The target was acyl-CoA synthetase from Acetobacter.

Target sequence: MPHLFRTLGLFCATITATPALAQDTPPATSAQMYTGSMAGGQGTLKLVQTGDETFAEVSVVGDTCAGSAEGAAARHGTTWVVTTDPEYNGQSCRITFRMGAHGVIGSEEQNCAPYHNGACAFTHAQLARTAQ

Starting nanobody, numbered sequentially along the chain: QVQLQESGGGLVQAGGSLRLSCAASGNIRRALLIGWYRQAPGKEREFVAGILFFGSTLYADSVKGRFTISRDNAKNTVYLQMNSLKPEDTAVYYCAVMRPGPGGGGSSRMYWGQGTQVTVSS

Predicted structure:
Amino acid sequence: MPHLFRTLGLFCATITATPALAQDTPPATSAQMYTGSMAGGQGTLKLVQTGDETFAEVSVVGDTCAGSAEGAAARHGTTWVVTTDPEYNGQSCRITFRMGAHGVIGSEEQNCAPYHNGACAFTHAQLARTAQ
Amino acid sequence: QVQLQESGGGLVQAGGSLRLSCAASGNIRRALLIGWYRQAPGKEREFVAGILFFGSTLYADSVKGRFTISRDNAKNTVYLQMNSLKPEDTAVYYCAVMRPGPGGGGSSRMYWGQGTQVTVSS
Repeated sequence: MPHLFRTLGLFCATITATPALAQDTPPATSAQMYTGSMAGGQGTLKLVQTGDETFAEVSVVGDTCAGSAEGAAARHGTTWVVTTDPEYNGQSCRITFRMGAHGVIGSEEQNCAPYHNGACAFTHAQLARTAQ
Repeated sequence: QVQLQESGGGLVQAGGSLRLSCAASGNIRRALLIGWYRQAPGKEREFVAGILFFGSTLYADSVKGRFTISRDNAKNTVYLQMNSLKPEDTAVYYCAVMRPGPGGGGSSRMYWGQGTQVTVSS
């Protein structure tokens, strides 16, 4: 009895190892919202992370102007850099957000004129972290 | 080559509701913003609500929780549902569409409707 039962018990325990090899779980998704001001109006930055990739949605809305852009976001130290898909001429709009302890403390842009008008731009961002 | 026509304005008592419509003609497929602005007499035009290219909605703080923007792509129409109206909401309401600028550096363009009057009596 001890030999046969313990052997069968150990053999059954090998069944439990199989499901751990399947790694088909979808990547986790999270979002972080920042709101406040940008040049010319009310500004918003939304960062959506799925697995190791981050996507950004950027907007500014003023009294007679607006802007919006979206693209891949890359973290580099204390900055997030948002890059749109290339324009017809091969250039991308690039927006750099400087991050402080409580949100965005500044921003700069390159090649973003197609994405905003009038006094609105994605520069001079001061955005607080908000609840999701 | 975008034309916008607002409708649904009128007189309503405080606490009441109105629904504004904006029929668009022309290509708004790649609009960076589709939305509503308003201008009260003697005041600057201000943003009310908008739908961004990627589908997110934005609202001015003064209207959050009371106003809802929506879009019917099949009808090429944008709506503003205005609930719990206050006398301070009295204004001409303008539909607006912003299209992307040309590649290589041109700024985006804003198109405006003619406006519809909303008057909220106390």

All structures and binding effects described here were computed with a model, not measured.

The first step changed L to Q at position 32, in the binder's CDR1. L32 had rested against target Y115 and made a hydrogen bond through its backbone to target S68. Computed binding stayed about level, and the parent sequence was kept. Q32 retained the backbone bond but left Y115, while the binder's CDR3 traded some contacts around target P114 to N117. The leucine side chain appeared to be replaceable.

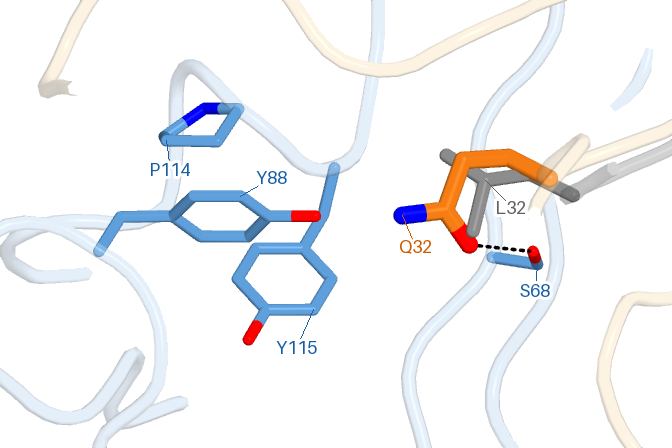
L to Q at position 32 near target S68, Y88 and Y115, with the old side chain gray, the new one orange and target residues blue. Dashes in these pictures mark polar contacts in a single prediction; the text goes by what most predictions agree on, which may be fewer bonds.

Step 2 combined R to Y at position 30, L to E at 32, L to I at 58 and M to F at 110. On the target, R30 had grazed Y88, L32 had met S68 and Y115, L58 had skimmed T44, S59 and V61, and M110 had leaned on C65. Computed binding went down sharply. The variant could not be placed reliably on the target, so no contacts were available to explain the drop.

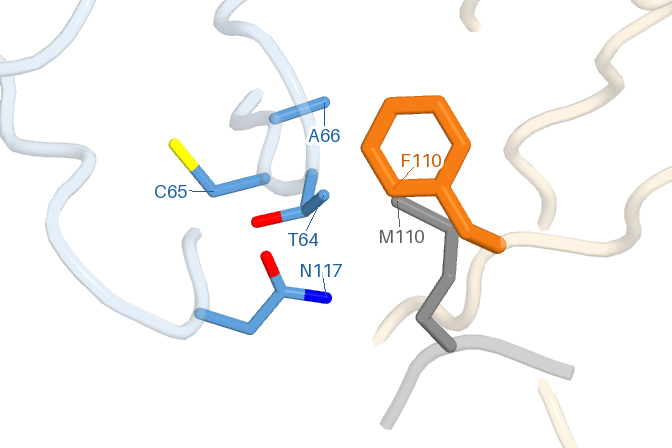
M to F at position 110, beside target T64, C65, A66 and N117.

Step 3 changed S to R at position 108, in CDR3. S108 had nestled against target H116 and hydrogen-bonded to the backbone of both H116 and N117. The predicted effect was strongly negative, and no dependable binding geometry emerged. Arginine was probably too large for a site where the two backbones ran so close together.

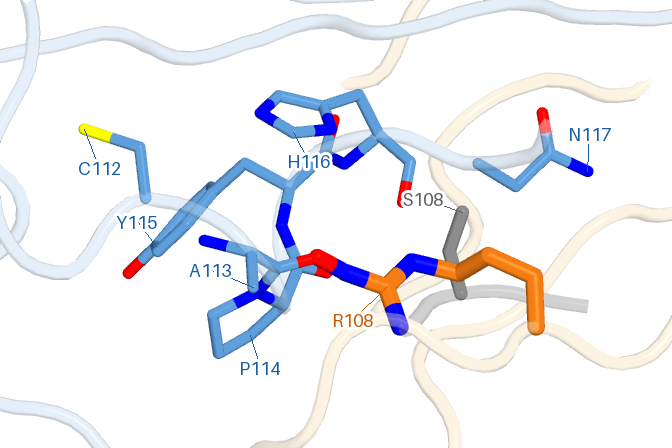
S to R at position 108, with target residues C112 to N117.

Step 4 tried L to Y at position 58, in CDR2, where the leucine had only brushed target T44, S59 and V61. Computed binding went down. Y58 pressed against those residues and hydrogen-bonded to T44 and S59, but binder Y37 lost its bond to the target G62 backbone, and binder M110 came away from target C65. The ring may have gained its local contacts by shifting the rest of the binder.

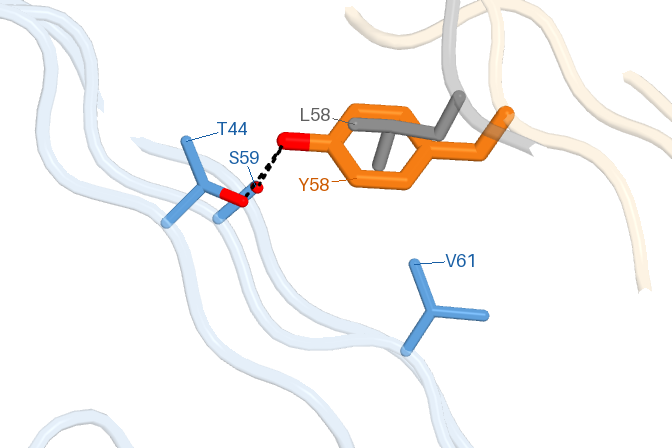
L to Y at position 58, facing target T44, S59 and V61.

Step 5 brought together F to S at position 54, L to M at 58, S to V at 108 and R to L at 109. F54 had lain against target E57 and E70, and S108 had bonded to target H116 and N117. L58 and R109 had made only glancing contacts. The predicted effect was large and negative. With no reliable placement of the variant, the cause remained open, although a branched valine might have crowded position 108.

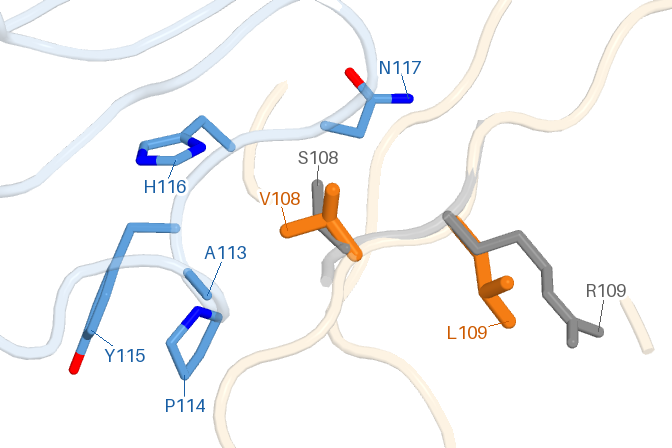
S to V at position 108 and R to L at 109, laid onto the parent's pose near target A113 to N117.

In step 6, the substitutions were L to G at position 33, F to M at 54, S to F at 56 and G to H at 103. On the target, L33 had grazed A66, F54 had covered E57 and E70, and S56 had brushed K46 and E57. G103 had no regular partner. Computed binding fell steeply, and the modelled complex was too uncertain to show which substitution mattered.

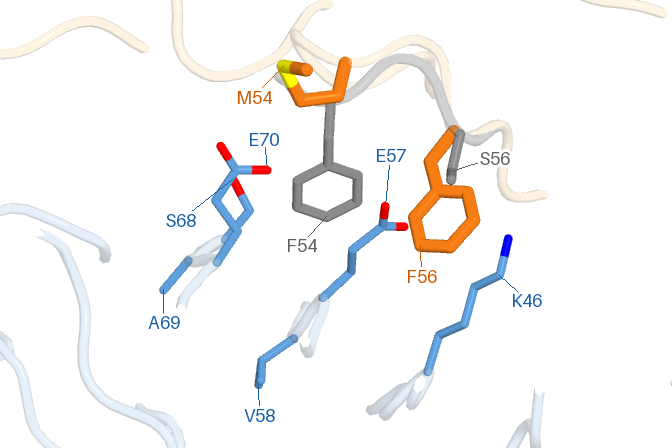
F to M at position 54 and S to F at 56, overlaid on the parent's pose near target K46, E57 and E70.

Step 7 made L to Y at position 32, F to D at 53, G to K at 103 and S to A at 107. L32 had touched target S68 and Y115, F53 had rested on target E70, G103 had been free, and S107 had skimmed target A113 and H116. The predicted effect was negative. Y32, D53 and K103 hydrogen-bonded to target Y88, S68 and N89, respectively. However, D53 put a negative charge beside target E70, and binder S108 lost its packing and backbone pairing with target H116. Either cost could have outweighed the new bonds.

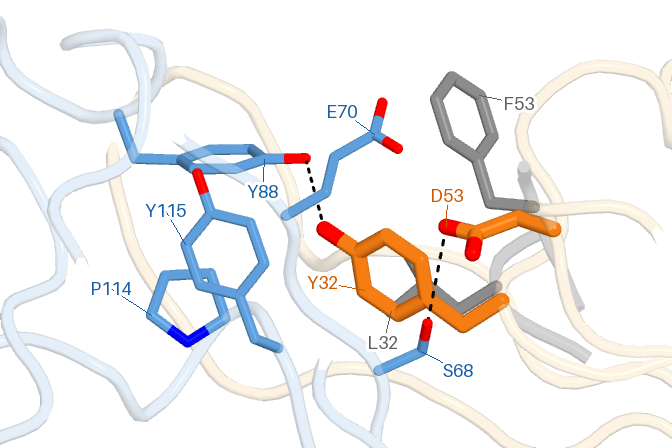
L to Y at position 32 and F to D at 53, with target S68, E70, Y88 and Y115.

Step 8 changed R to T at position 109, a CDR3 residue in faint contact with target N117. Computed binding went up markedly, and this variant became the parent sequence. T109 touched N117 just as faintly, so the contacts did not explain the gain. One possibility is that the shorter, beta-branched side chain helped CDR3 hold its bound shape.

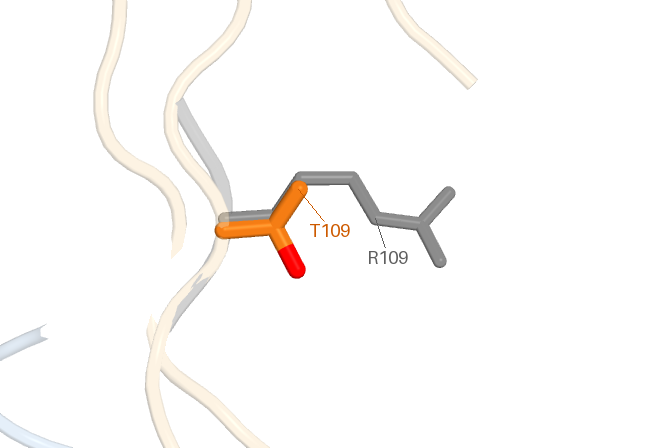
R to T at position 109, with no target residue near enough to be drawn.

Step 9 tested F to R at position 54, in CDR2, where the ring had been lying against target E70. The predicted effect was positive, and R54 joined T109 in the parent sequence. The arginine lay along target F55 and E70 and formed a salt bridge with E70. Elsewhere, binder M98 reached target S68, and binder S108 gained a hydrogen bond to target N117. A long, positive side chain probably suited this acidic patch because it could both pack and complement the charge.

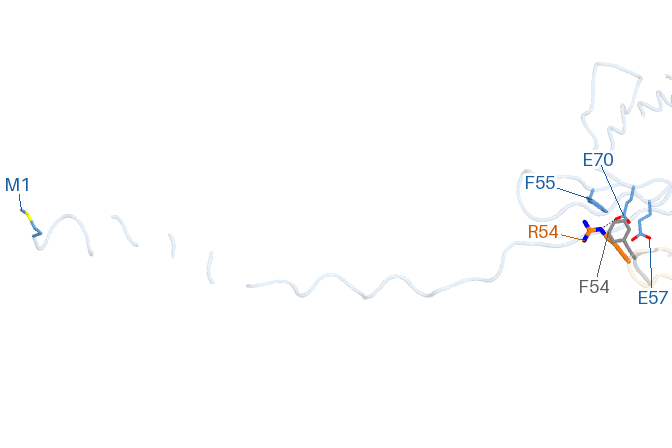
F to R at position 54, among target F55, E57 and E70.

Step 10 changed S to A at position 108. In this parent, S108 had paired backbones with target A113 and H116, rested on H116, and made further hydrogen bonds to H116 and N117. The predicted effect was neutral, and the substitution was not adopted. A108 gave up those further bonds but kept the packing and backbone pairing, while binder M98 left target S68. Small size therefore seemed more important than the hydroxyl.

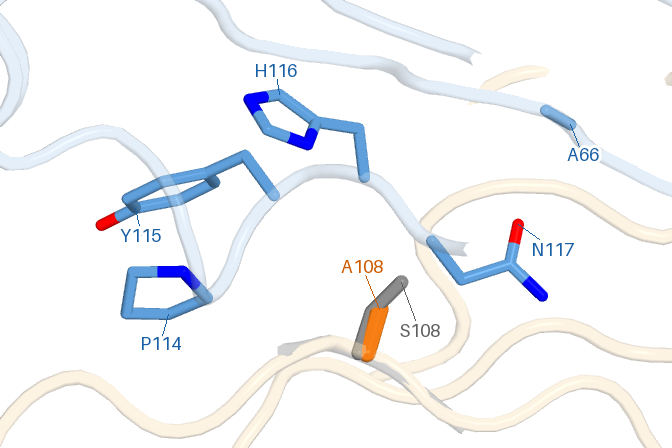
S to A at position 108, next to target P114, Y115, H116 and N117.

Step 11 combined F to R at position 53, M to L at 98, S to P at 107 and S to A at 108. On the target, F53 had touched E70, M98 had spanned A66 to S68, and S107 had brushed the A113 to N117 stretch to which S108 was bonded. Computed binding went up, and all four substitutions entered the parent sequence.

R53 formed a salt bridge with target E87, and L98 settled against target A66, G67 and N117. P107 stayed peripheral and A108 kept the backbone pairing, although binder L32 lost its bond to target S68. The new charge pair was a plausible contributor, as was loop stiffening by proline, but their effects could not be separated.

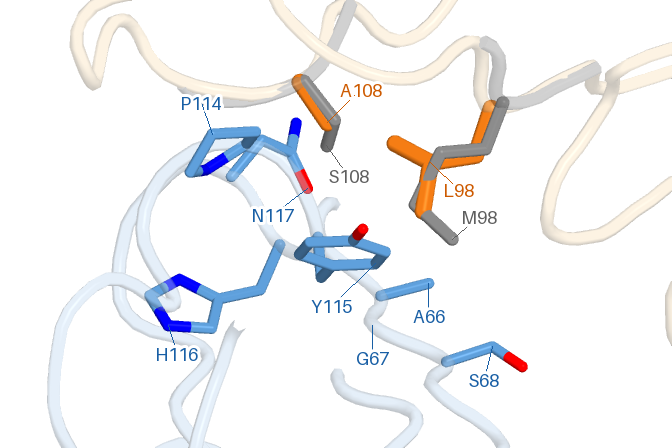
S to A at position 108 and M to L at 98, with target A66 to S68 and P114 to N117.

Step 12 introduced L to T at position 32, R to K at 54, L to F at 58 and M to I at 110. The old target partners were Y115 for L32, F55 and E70 for R54, and C65 and A66 for M110, while L58 had skimmed T44, S59 and V61. Computed binding went down. K54 kept its neighbours, and T32, F58 and I110 engaged target S68, V61 and N117, respectively. Yet binder Y37, R45 and L52 lost their packing against target D63, T64 and S59, suggesting that the binder sat less well overall.

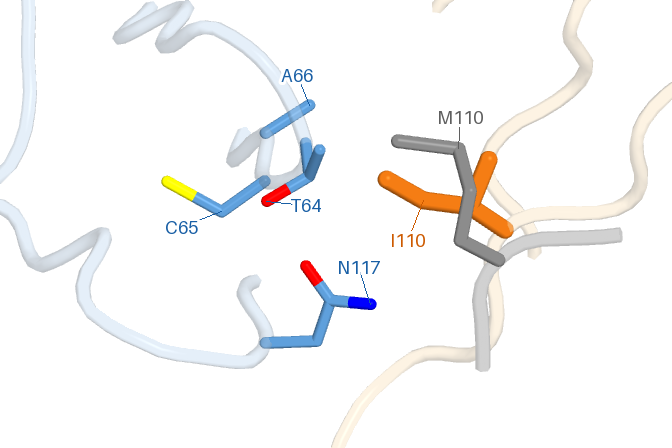
M to I at position 110, near target T64, C65, A66 and N117.

Step 13 consisted of L to F at position 33, R to N at 54, S to H at 56 and G to N at 103. R54 had lain against target F55 and E70, and S56 had hydrogen-bonded to target E57. L33 had grazed target V61 and A66, and G103 target Y88 and N89. The predicted effect was negative. F33 packed more firmly, N103 met target E87, and N54 bonded to E57 while H56 left it. Binder R45 and L98 parted from target T64 and G67. Removing the positive charge near E70 may have contributed.

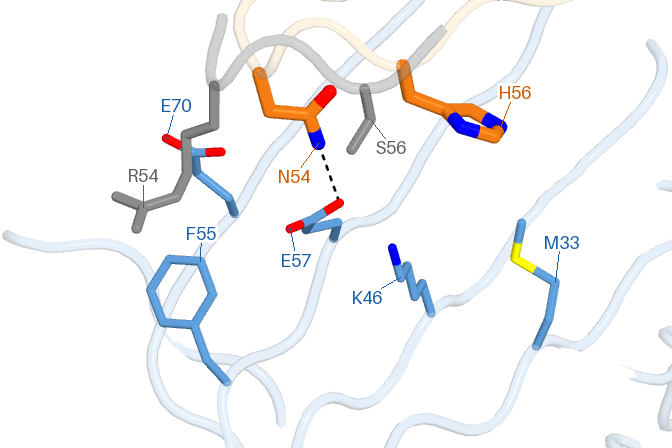
R to N at position 54 and S to H at 56, with target M33, F55, E57 and E70.

Step 14 changed L to Y at position 52, a CDR2 residue that had sat against target S59. Computed binding went down. Y52 hydrogen-bonded to S59 and reached target S68, while binder R30 and L58 gained contacts with target Y88 and V61. These additions did not explain the decline, though fitting a large, polar ring against the target's strands may have carried a cost.

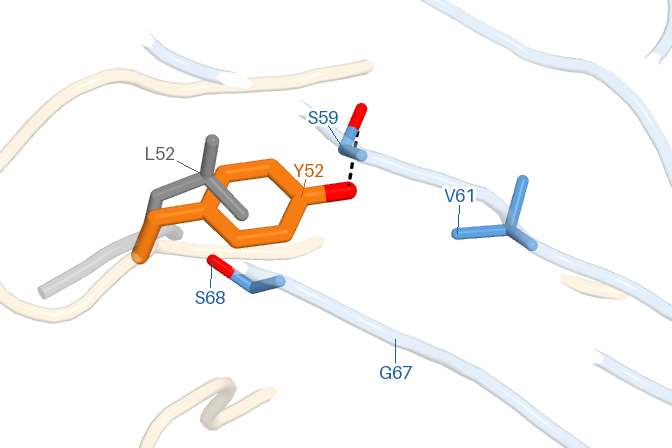
L to Y at position 52, over target S59, V61, G67 and S68.

Step 15 made L to F at position 32, L to P at 33, G to F at 106 and M to V at 110. On the target, L32 had met Y115 and M110 had met C65 and A66, while L33 had grazed V61 and A66, and G106 A113 and P114. The predicted effect was strongly negative. F32 added packing against target S68, but P33 had no lasting contact and V110 fell short of C65. Binder Y37 and R45 lost their hold on the target's D63 to C65 loop. That loss, or backbone strain from proline, could have been responsible.

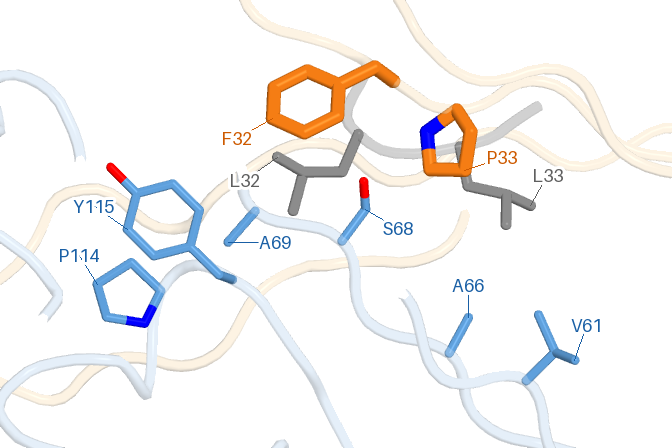
L to F at position 32 and L to P at 33, near target V61, A66, S68 and Y115.

In step 16, the substitutions were L to I at position 33, R to K at 54, A to L at 108 and M to I at 110. A108 had paired backbones with target A113 and H116. L33 had skimmed target V61 and A66, R54 had touched F55 and E70, and M110 C65 and A66. Computed binding dropped a long way. L108 lay across target P114 to H116 and bonded to N117, but the original pairing vanished, as did the backbone bond between binder G101 and target P114. The leucine may have pushed CDR3 out of register, though it was not tested alone.

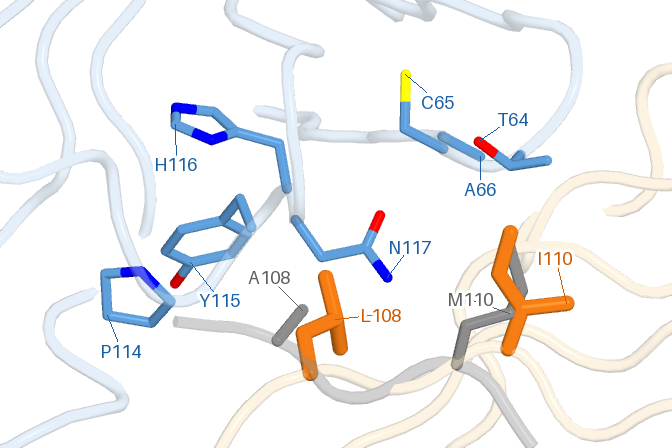
A to L at position 108 and M to I at 110, with target T64 to A66 and P114 to N117.

Step 17 combined L to D at position 32, L to F at 52, L to N at 98 and A to L at 108. On the target, L32 had touched Y115, L52 had touched S59, L98 had covered A66, G67 and N117, and A108 had bonded to A113 and H116. The predicted effect was heavily negative. D32 found no stable partner, F52 extended to target S68, and N98 exchanged packing for hydrogen bonds. CDR3 again lost its backbone pairing, consistent with crowding by L108, and binder Y37 and R45 lost contacts with target C65 and T64.

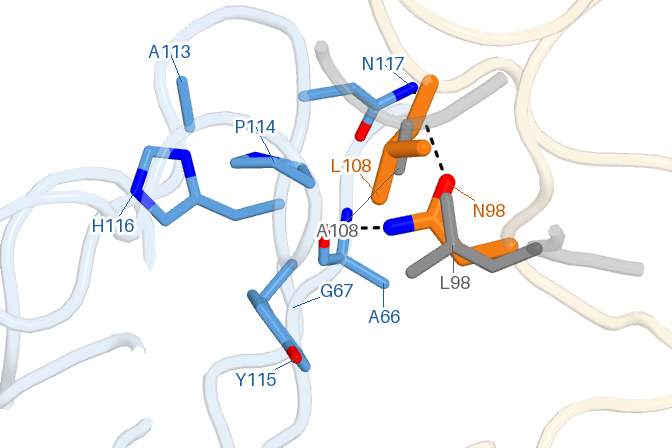
A to L at position 108 and L to N at 98, beside target A66, G67 and A113 to N117.

Step 18 changed S to G at position 56, where the serine had hydrogen-bonded to target E57. Computed binding was essentially unchanged, and the parent sequence stayed. G56 made no consistent contact, while binder P100 came to rest on target Y88. The serine's bond was apparently either minor or compensated for.

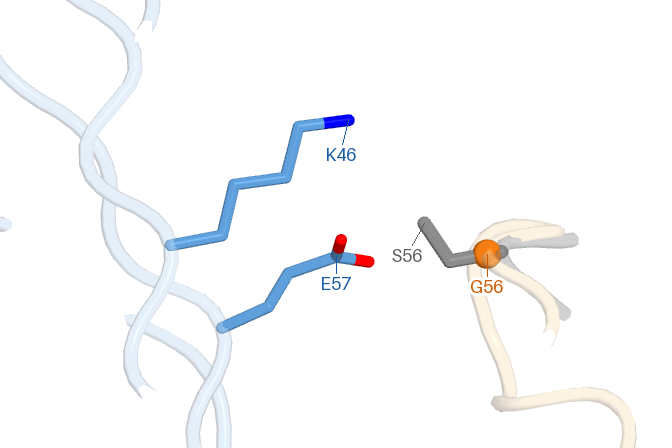
S to G at position 56, near target K46 and E57.

The best design came from step 11. It carried R53, R54, L98, P107, A108 and T109, had a confidently modelled interface, and was predicted to bind far better than the starting nanobody.

Final sequence: QVQLQESGGGLVQAGGSLRLSCAASGNIRRALLIGWYRQAPGKEREFVAGILRRGSTLYADSVKGRFTISRDNAKNTVYLQMNSLKPEDTAVYYCAVLRPGPGGGGPATMYWGQGTQVTVSS

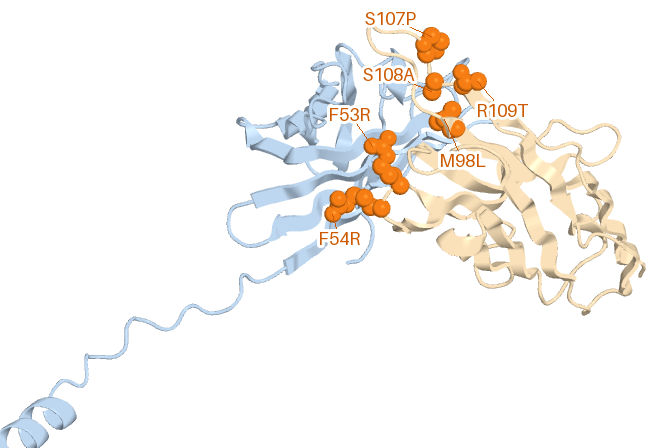
The whole final complex, with the target pale blue, the binder pale orange and side chains that differ from the start as orange spheres.

Overall, the predictions favored a binder whose CDR3 lay close against target A113 to N117, with backbone bonds from G101 and a small residue, alanine or serine, at 108. Threonine was much preferred to arginine at 109, despite little direct contact. In CDR2, they favored arginine at 54 beside target E70 and, on less direct evidence, arginine at 53 beside target E87. The best design also placed hydrophobic L98 and M110 against target C65 to G67, and kept framework Y37, R45, F47 and W112 on target V61 to C65. Binder positions 32 and 56 tolerated glutamine and glycine, respectively.

The predictions disfavored bulk at binder position 108 and tyrosine in place of leucine at 52 or 58. An acidic residue at 53 and replacements for M110 also looked risky, although they appeared only in combinations. Added contacts were generally a poor trade when they came at the expense of the CDR3 backbone pairing or the framework's hold on the target's G62 to C65 loop.